Tuning a nanobody against a hemerythrin-like domain

The target is a bacterial hemerythrin-like domain-containing protein, and the sequence here may be just one domain of it. The site is a helical surface where hydrophobic side chains lie among lysines and glutamates. The binder is a 117-residue nanobody. All structures are models, and every verdict on binding is a prediction drawn from them rather than a measurement.

Target: MAKSDMFRNQHKELLDLVGKITPLLNPQAAKDKSADIRAALTGLAGKITMHLQVEDTVLYVKMLADPKAKATAERFQREMGGIKTALTGYLGKYATPAAIAANPASFIADTQGIIKALGERIKKEESELYALFDTL

Starting nanobody: QVQLQESGGGLVQPGGSLRLSCAASGFYFILLDFRWYRQAPGEEREFVAFIDFLGSTINYADSVKGRFTISRDNGKNTLYLQMNSLKPEDTAVYFCVAELNPDNPSWGQGTQVTVSS

Backbone model:
């Protein structure tokens, strides 16, 4: 059992929610199911917020205090700032069902971009950040 | 790191059909775009088909359009290529390719398809 298993399990939970959103990423659903989509985005945002809080209070506290891990942890924290900004802007743009339904093509493209950005971050965390954390 | 295992290749007569499978592990399947490539002896790798992570954007090489169908089953973490009306020129090693972004694809080891005349 690796120390990072809790964080990896939280990634799985986030992606379960992504899996509920992806079937709705089409023009018909963006118009007809915008309330369901908006509710799913609220759930995803809540899971992301909780995951980041656990990383900050458990993972980063330990890694920033360890000379072997500090530089890597600082780099990952800086990179997360850009992702948080993008996510905040995205959620503000699509804050209501009406905003989603108003421009389905833009909503679909922006959501694809957010999902891919989250995926890239998850890949880096599991292969580098968590791998290093597990050695401490 | 994504690990890919192709299967379903073999020998088939012209006009026959095969279904290739690609099992993916080591990363989250639902985030990945997939491609099939093929390589005949002495030739460069050739694009065959693409499916995005949503399953909504699908593209084919002109040489296979109407005969091959790419699909994905997110519940089984498996990518498929249904190959119908096979021709001798379809003989090649077929590769499954997975990518989260275009700059860093992961390649399978390939499965041989032979269409004998």
């Amino acid at each position: 059992m690796a120390k990072s298993d809790m964080f990896r399990n939280q990634h799985k939970e986030l992606l379960d929610l992504v899996g509920k959103i992806t079937p709705l990423l089409n023009p018909q659903a963006a118009k007809d199911k915008s309330a369901d989509i908006r509710a799913a985005l609220t759930g995803l945002a809540g899971k992301i917020t909780m995951h980041l809080q656990v990383e900050d209070t458990v993972l980063y506290v330990k890694m920033l205090a360890d000379p072997k891990a500090k530089a890597t942890a600082e780099r990952f924290q800086r990179e997360m700032g850009g992702i948080k900004t993008a996510l905040t802007g995205y959620l503000g743009k699509y804050a209501t069902p009406a905003a989603i339904a108003a421009n389905p093509a833009s909503f679909i493209a922006d959501t694809q971009g957010i999902i891919k950005a989250l995926g890239e971050r998850i890949k880096k965390e599991e292969s580098e950040l968590y791998a290093l954390f597990d050695t401490l | 790191q994504v690990q890919l295992q192709e299967s379903g290749g073999g020998l088939v007569q012209p006009g026959g059909s095969l279904r290739l499978s690609c099992a993916a592990s080591g990363f989250y399947f639902i985030l990945l775009d997939f491609r099939w490539y093929r390589q005949a002896p002495g030739e460069e790798r050739e694009f065959v088909a693409f499916i995005d992570f949503l399953g909504s954007t699908i593209n084919y090489a002109d040489s296979v359009k109407g005969r091959f169908t790419i699909s994905r089953d997110n519940g089984k973490n498996t990518l498929y290529l249904q190959m119908n009306s096979l021709k001798p020129e379809d003989t090649a090693v077929y590769f499954c390719v997975a990518e989260l972004n275009p700059d860093n694809p992961s390649w399978g080891q390939g499965t041989q398809v032979t269409v004998s005349s």

Numbering runs sequentially along each chain and follows no antibody scheme. In the starting model, the binder's CDR1 loop covers target Leu15 with Tyr28, Ile30 and Leu31, while its Asp33 forms a salt bridge to target Lys116. CDR2 lies near target Gln112, and CDR3 near Glu120 and Lys123. Each candidate is made from the working design, the best so far, and compared with it. Replacements always refer to the binder.

1. F27Y/L54A/L100I is computed to be strongly favorable and becomes the working design. The pose shifts. In CDR2, Ala54 meets target Lys116, where leucine reached Thr22, Leu25 and Gln112. In CDR3, Ile100 concentrates on Lys123, and its backbone hydrogen bond moves there from Lys116. Tyr27 only grazes Lys123. Binder Leu31 gains Gly119 and Ile122 and also moves its backbone bond to Lys123, while the Asp33 salt bridge and the Tyr28 contact with Ile122 disappear. The new seating may explain the gain, but no single replacement can be credited.

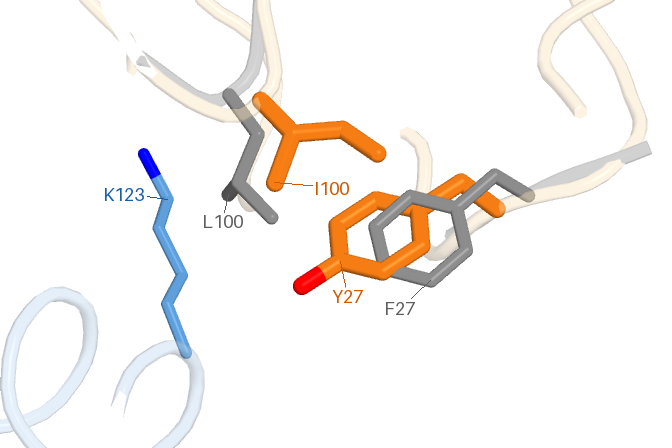
L100I and F27Y near target Lys123, with the old binder laid onto the new pose, old side chains in gray, new ones in orange and target residues in blue. Here and below, any dashes link polar atoms that lie close in one sampled model; the text goes by what most predictions agree on, which may be fewer bonds.

2. Y27S/Y28L/L31I, all in CDR1, is computed to be very unfavorable, and the model cannot place it reliably. In the working design, Tyr28 rests against target Lys12, Leu15 and Glu126 and hydrogen-bonds to that glutamate, which a leucine side chain cannot do. Isoleucine branches closer to the backbone than Leu31 and may fit differently between target Leu15 and Ile122.

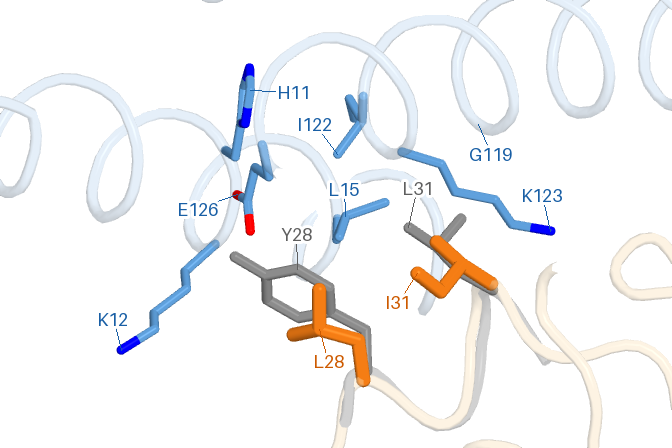
L31I and Y28L laid onto the earlier pose, near target Leu15, Ile122 and Glu126.

3. For Y28N/L31Y/S56N, the computed outcome is also strongly unfavorable, with no dependable pose. Asparagine can hydrogen-bond but lacks the reach and broad face of Tyr28. Tyrosine may crowd the space that Leu31 fills beside target Gly119, and Asn56 enlarges a CDR2 residue that touches Gln112.

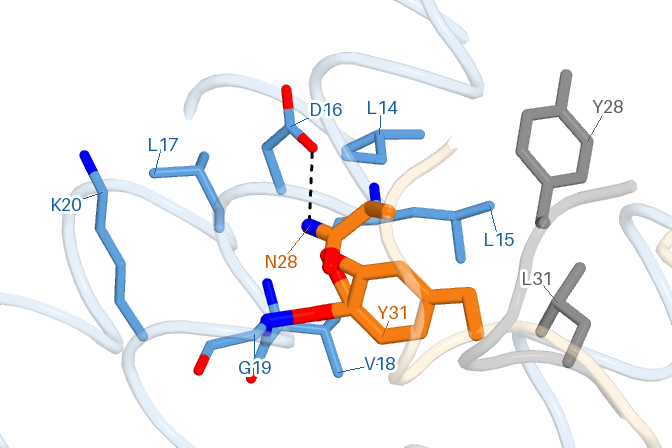
L31Y and Y28N with target residues including Leu15, Val18 and Gly19.

4. Y27V/F53N/A54P is computed to be highly unfavorable, and its position on the target is uncertain. Binder Phe53 in CDR2 normally spans target Ile115, Lys116, Gly119, Glu120 and Lys123. Glycine leaves room on a helix for a flat ring, and lysine stems offer it nonpolar surface. Asparagine probably covers this patch poorly, while proline restricts the adjacent backbone.

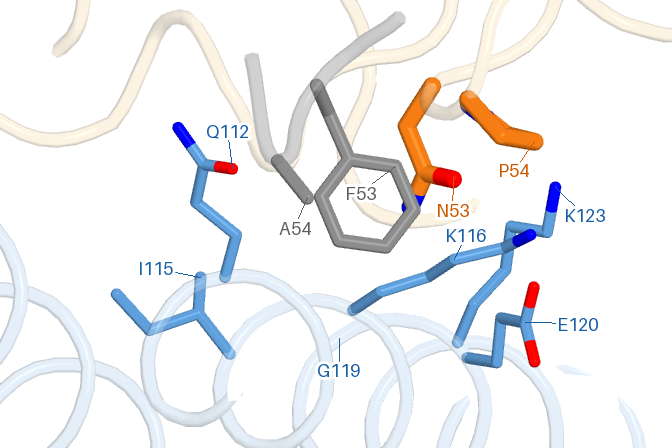
F53N and A54P beside target Ile115, Lys116, Gly119 and Lys123.

5. Y27F/A54I is computed to be unfavorable by a wide margin. Phe27 sits more fully against target Lys123, Ile54 adds Gln112 and Ile115 to alanine's Lys116 contact, and binder Tyr28 gains a hydrogen bond to the Arg8 backbone. However, Phe53 loses Glu120, and hydrogen bonds vanish from the binder's Gly55 backbone to Gln112 and from its Asn74 to Thr22. The bulkier residue may gain local contact at the expense of its neighbors, though Y27F could share the blame.

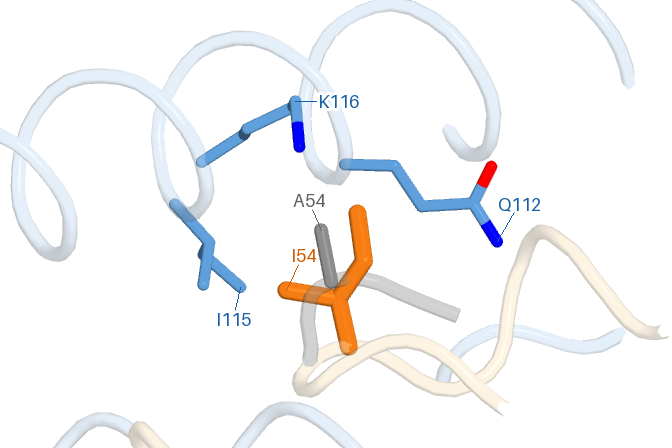
A54I next to target Gln112, Ile115 and Lys116.

6. The pair Y28V/F53Y is computed to be very unfavorable and yields no trustworthy pose. Valine has neither the ring nor the hydroxyl that Tyr28 presents to target Glu126. Tyr53 adds only a hydroxyl, which could be awkward to bury against the helix, but its effect cannot be separated from valine's.

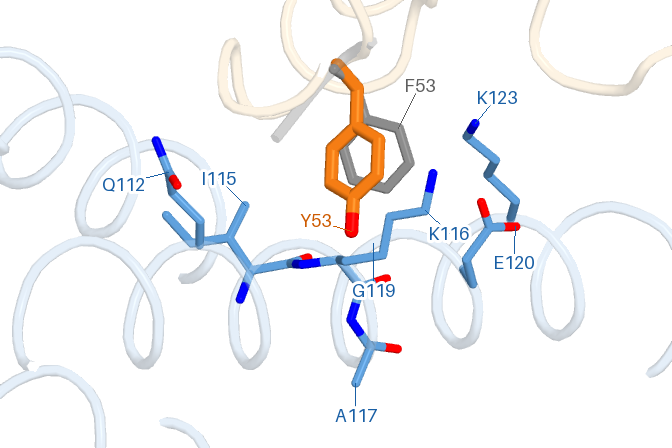
F53Y laid onto the earlier pose, among target Ile115, Lys116, Gly119 and Glu120.

7. S56A/N101D is computed to be favorable, and both replacements enter the working design. Ala56 touches target Gln112 just as serine did. In CDR3, Asn101 only brushed Lys123, and Asp101 has no lasting contact at all. A negative charge might suit the lysine-rich surroundings, but the contacts do not explain the improvement.

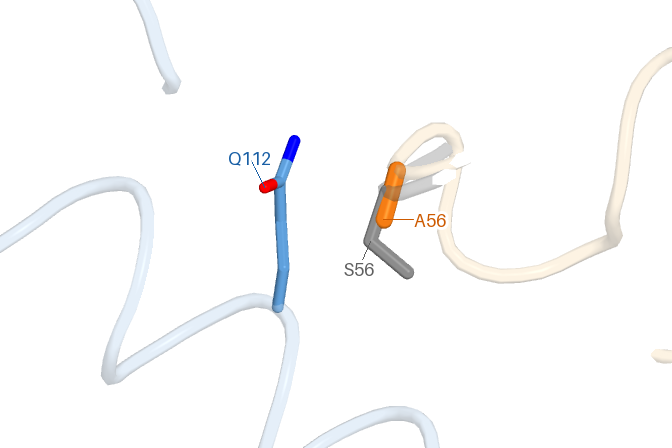
S56A beside target Gln112.

8. With Y28F/F53I/I100L, the computed result is strongly unfavorable and the pose unresolved. These look like gentle replacements, yet Phe28 lacks the hydroxyl for target Glu126, Ile53 trades a flat ring for a branched chain, and Leu100 reshapes the residue lying against Lys123. Staying hydrophobic is apparently not enough.

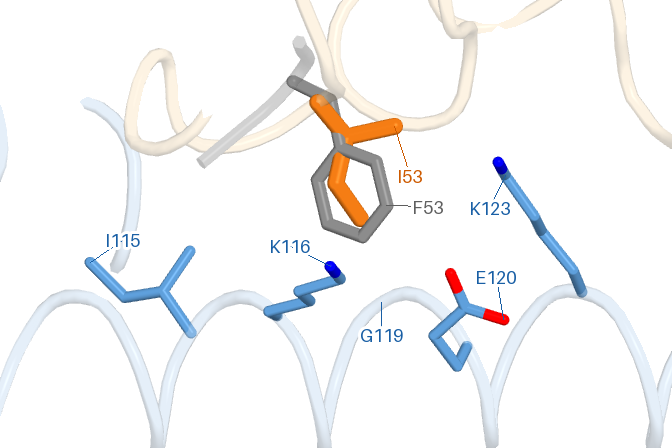
F53I near target Ile115, Lys116, Gly119, Glu120 and Lys123.

9. Y27F/A56S is computed to be markedly unfavorable, with no reliable placement. It restores two starting residues, exchanging a hydroxyl near target Lys123 for one near Gln112. Serine was compatible with a clear pose earlier, which casts some suspicion on Y27F, although the faint contact of Tyr27 offers no explanation.

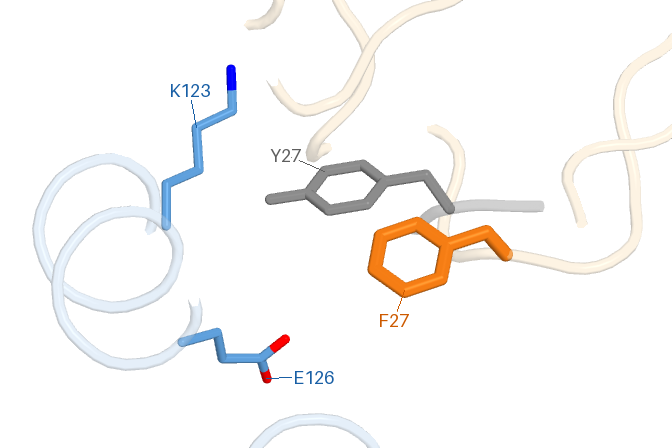
Y27F with target Lys123 and Glu126.

10. A strongly unfavorable outcome is computed for Y27F/Y28K, again without a settled pose. Lysine could in principle pair with target Glu126, but it would also bring positive charge close to Lys12 and remove the ring covering Leu15. Since Y27F has already appeared in unfavorable candidates, the lysine's own cost is unclear.

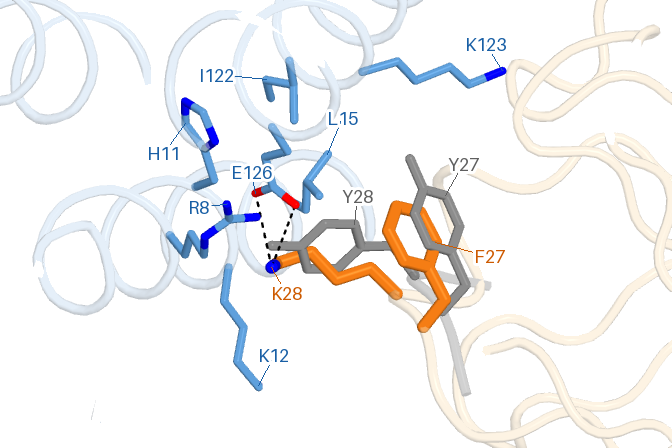
Y28K and Y27F near target Lys12, Leu15, Lys123 and Glu126.

11. L31F/A56L/I100T is computed to be very unfavorable, and no convincing complex emerges. Phenylalanine may be too large for the place Leu31 occupies among target Leu15, Gly119 and Ile122. Leu56 adds bulk at Gln112, and Thr100 keeps isoleucine's branching but offers less nonpolar surface to Lys123.

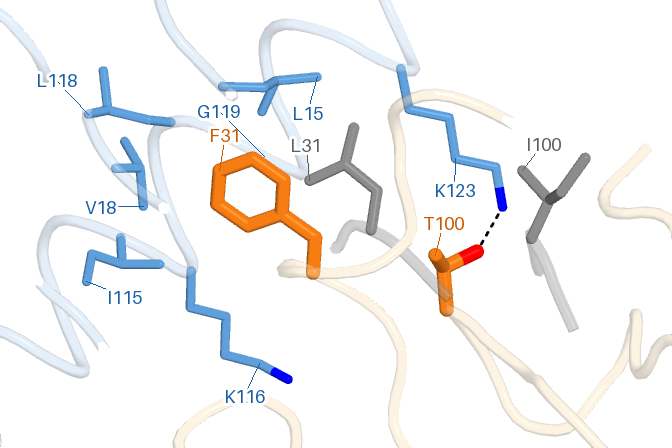
L31F and I100T with target Leu15, Gly119 and Lys123.

12. Y28L/L31E/G55S, too, is computed to be highly unfavorable, with an uncertain pose. Glu31 would put a charge against the hydrophobic target residues Leu15 and Ile122, which is usually costly. Leu28 again gives up the bond to Glu126, and serine reduces the backbone freedom of Gly55, which skims Gln112 from CDR2.

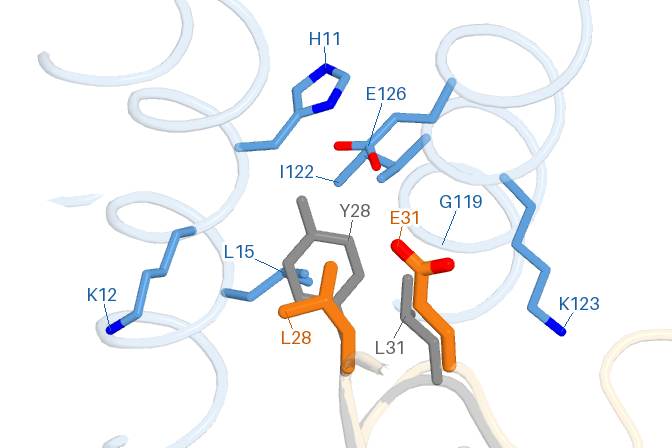
L31E and Y28L laid onto the earlier pose, near target Leu15, Ile122 and Glu126.

13. For Y28T/I30Y/F53P, the computed change is strongly unfavorable, and the model finds no clear fit. Threonine and proline remove the rings that cover target Leu15 and the Gly119 patch. Tyr30 puts a large, partly polar group where isoleucine nestles against Leu15 and Val18. Any of these could unseat the binder.

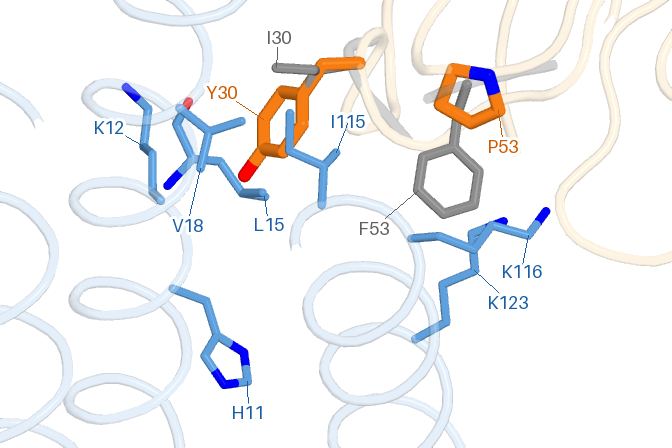
I30Y and F53P laid onto the earlier pose, with target Leu15, Val18, Ile115 and Lys116.

14. Y27A/L31Y/D52S is computed to be heavily unfavorable and cannot be positioned with confidence. Ala27 strips away a ring near target Lys123, and Ser52 removes a CDR2 negative charge at the fringe of Lys116. Tyr31 may again be oversized, although size alone would not account for every candidate altered here, since one carried isoleucine.

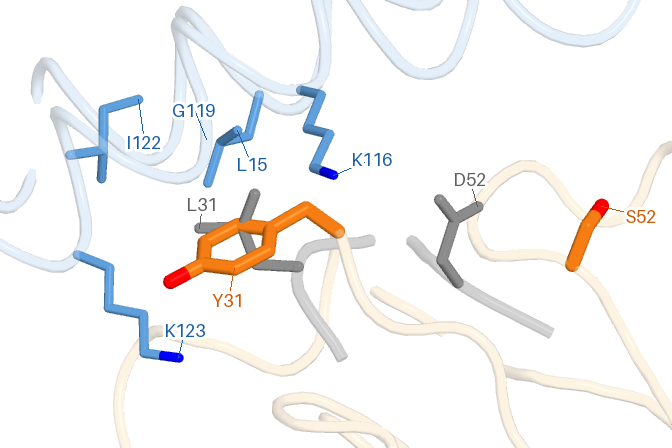
L31Y and D52S near target Leu15, Lys116, Gly119 and Ile122.

15. D52E/N104R/P105Q is computed to be favorable and takes over as the working design. Asp52 scarcely reached target Lys116, whereas glutamate, one carbon longer, forms a salt bridge with it. In CDR3, Arg104 brushes Lys123 and Ser127, where asparagine had no stable contact, and position 105 still has none. The salt bridge is the likeliest explanation, though D52E is not tested alone.

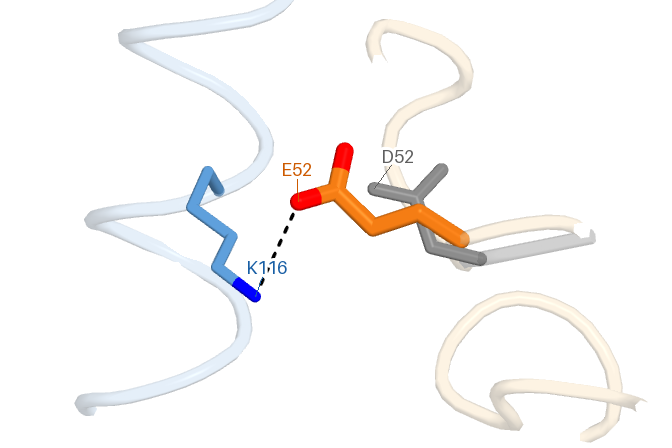
D52E beside target Lys116.

16. Y28V/I30L/R104F is computed to be strongly unfavorable. Val28 retains target Leu15 but loses Lys12 and Glu126, hydrogen bond included. Leu30 keeps isoleucine's partners, Leu15 and Val18, while Phe104 makes no persistent contact. Elsewhere, binder Leu31 loses Ile122, Ala54 loses Ile115, and Ile100 no longer nestles against Lys123. This suggests that Tyr28 helps steady the wider interface, though the other replacements may contribute.

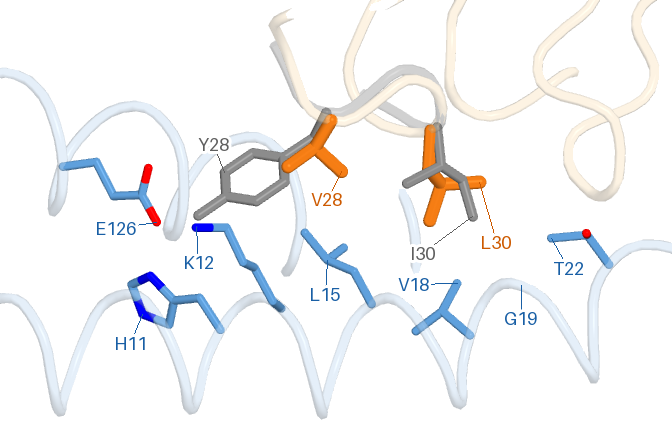
Y28V and I30L near target Lys12, Leu15, Val18 and Glu126.

17. The computed verdict on Y28I/I30K/A54I is very unfavorable, with no credible pose. The Ile28 side chain cannot hydrogen-bond to target Glu126, Lys30 brings charge to the nonpolar Leu15 and Val18, and Ile54 may crowd Ile115 and Lys116. The working design stays as it is.

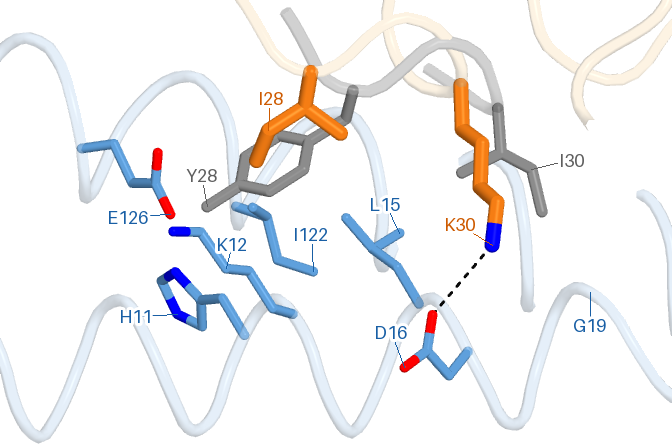
Y28I and I30K near target Lys12, Leu15, Ile122 and Glu126.

The best design overall is candidate 15, which carries F27Y/D52E/L54A/S56A/L100I/N101D/N104R/P105Q. It is predicted to bind far better than the starting nanobody, and its interface is modeled with confidence.

Final nanobody: QVQLQESGGGLVQPGGSLRLSCAASGYYFILLDFRWYRQAPGEEREFVAFIEFAGATINYADSVKGRFTISRDNGKNTLYLQMNSLKPEDTAVYFCVAEIDPDRQSWGQGTQVTVSS

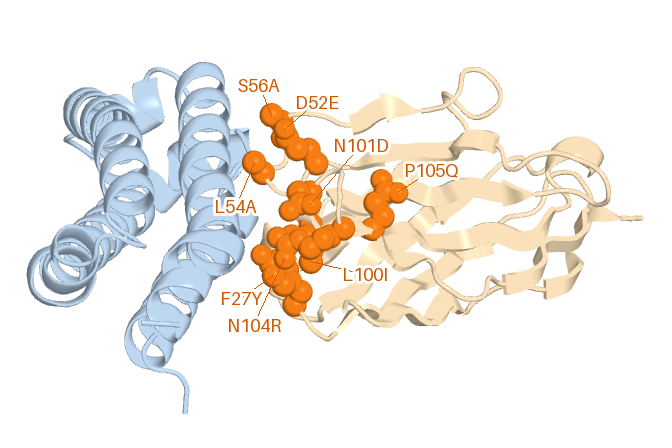
The whole final complex, with the target in pale blue, the binder in pale orange and side chains that differ from the start as orange spheres.

What does this target want from a binder? In CDR1, the predictions favor tyrosine at 28, with a ring for target Lys12 and Leu15 and a hydroxyl for Glu126. They favor aliphatic residues beside it: Ile30 against Leu15 and Val18, and Leu31 against Leu15, Gly119, Ile122 and Lys123. Tyr27 is also worth keeping, although its contacts do not show why.

In CDR2, they favor an acid at 52 long enough to reach target Lys116, a phenylalanine at 53 over the Gly119 patch, and a compact Ala54, Gly55 and Ala56 along Ile115, Lys116 and Gln112. Ile100 in CDR3 lies against target Lys123, which also hydrogen-bonds to the binder's backbone at 31 and 100.

The predictions argue against removing the rings at 28 and 53, putting charged or aromatic residues at 30 and 31, and adding bulk from 54 to 56. Because every candidate combines replacements, these preferences are inferred from patterns and are not established for any one residue alone.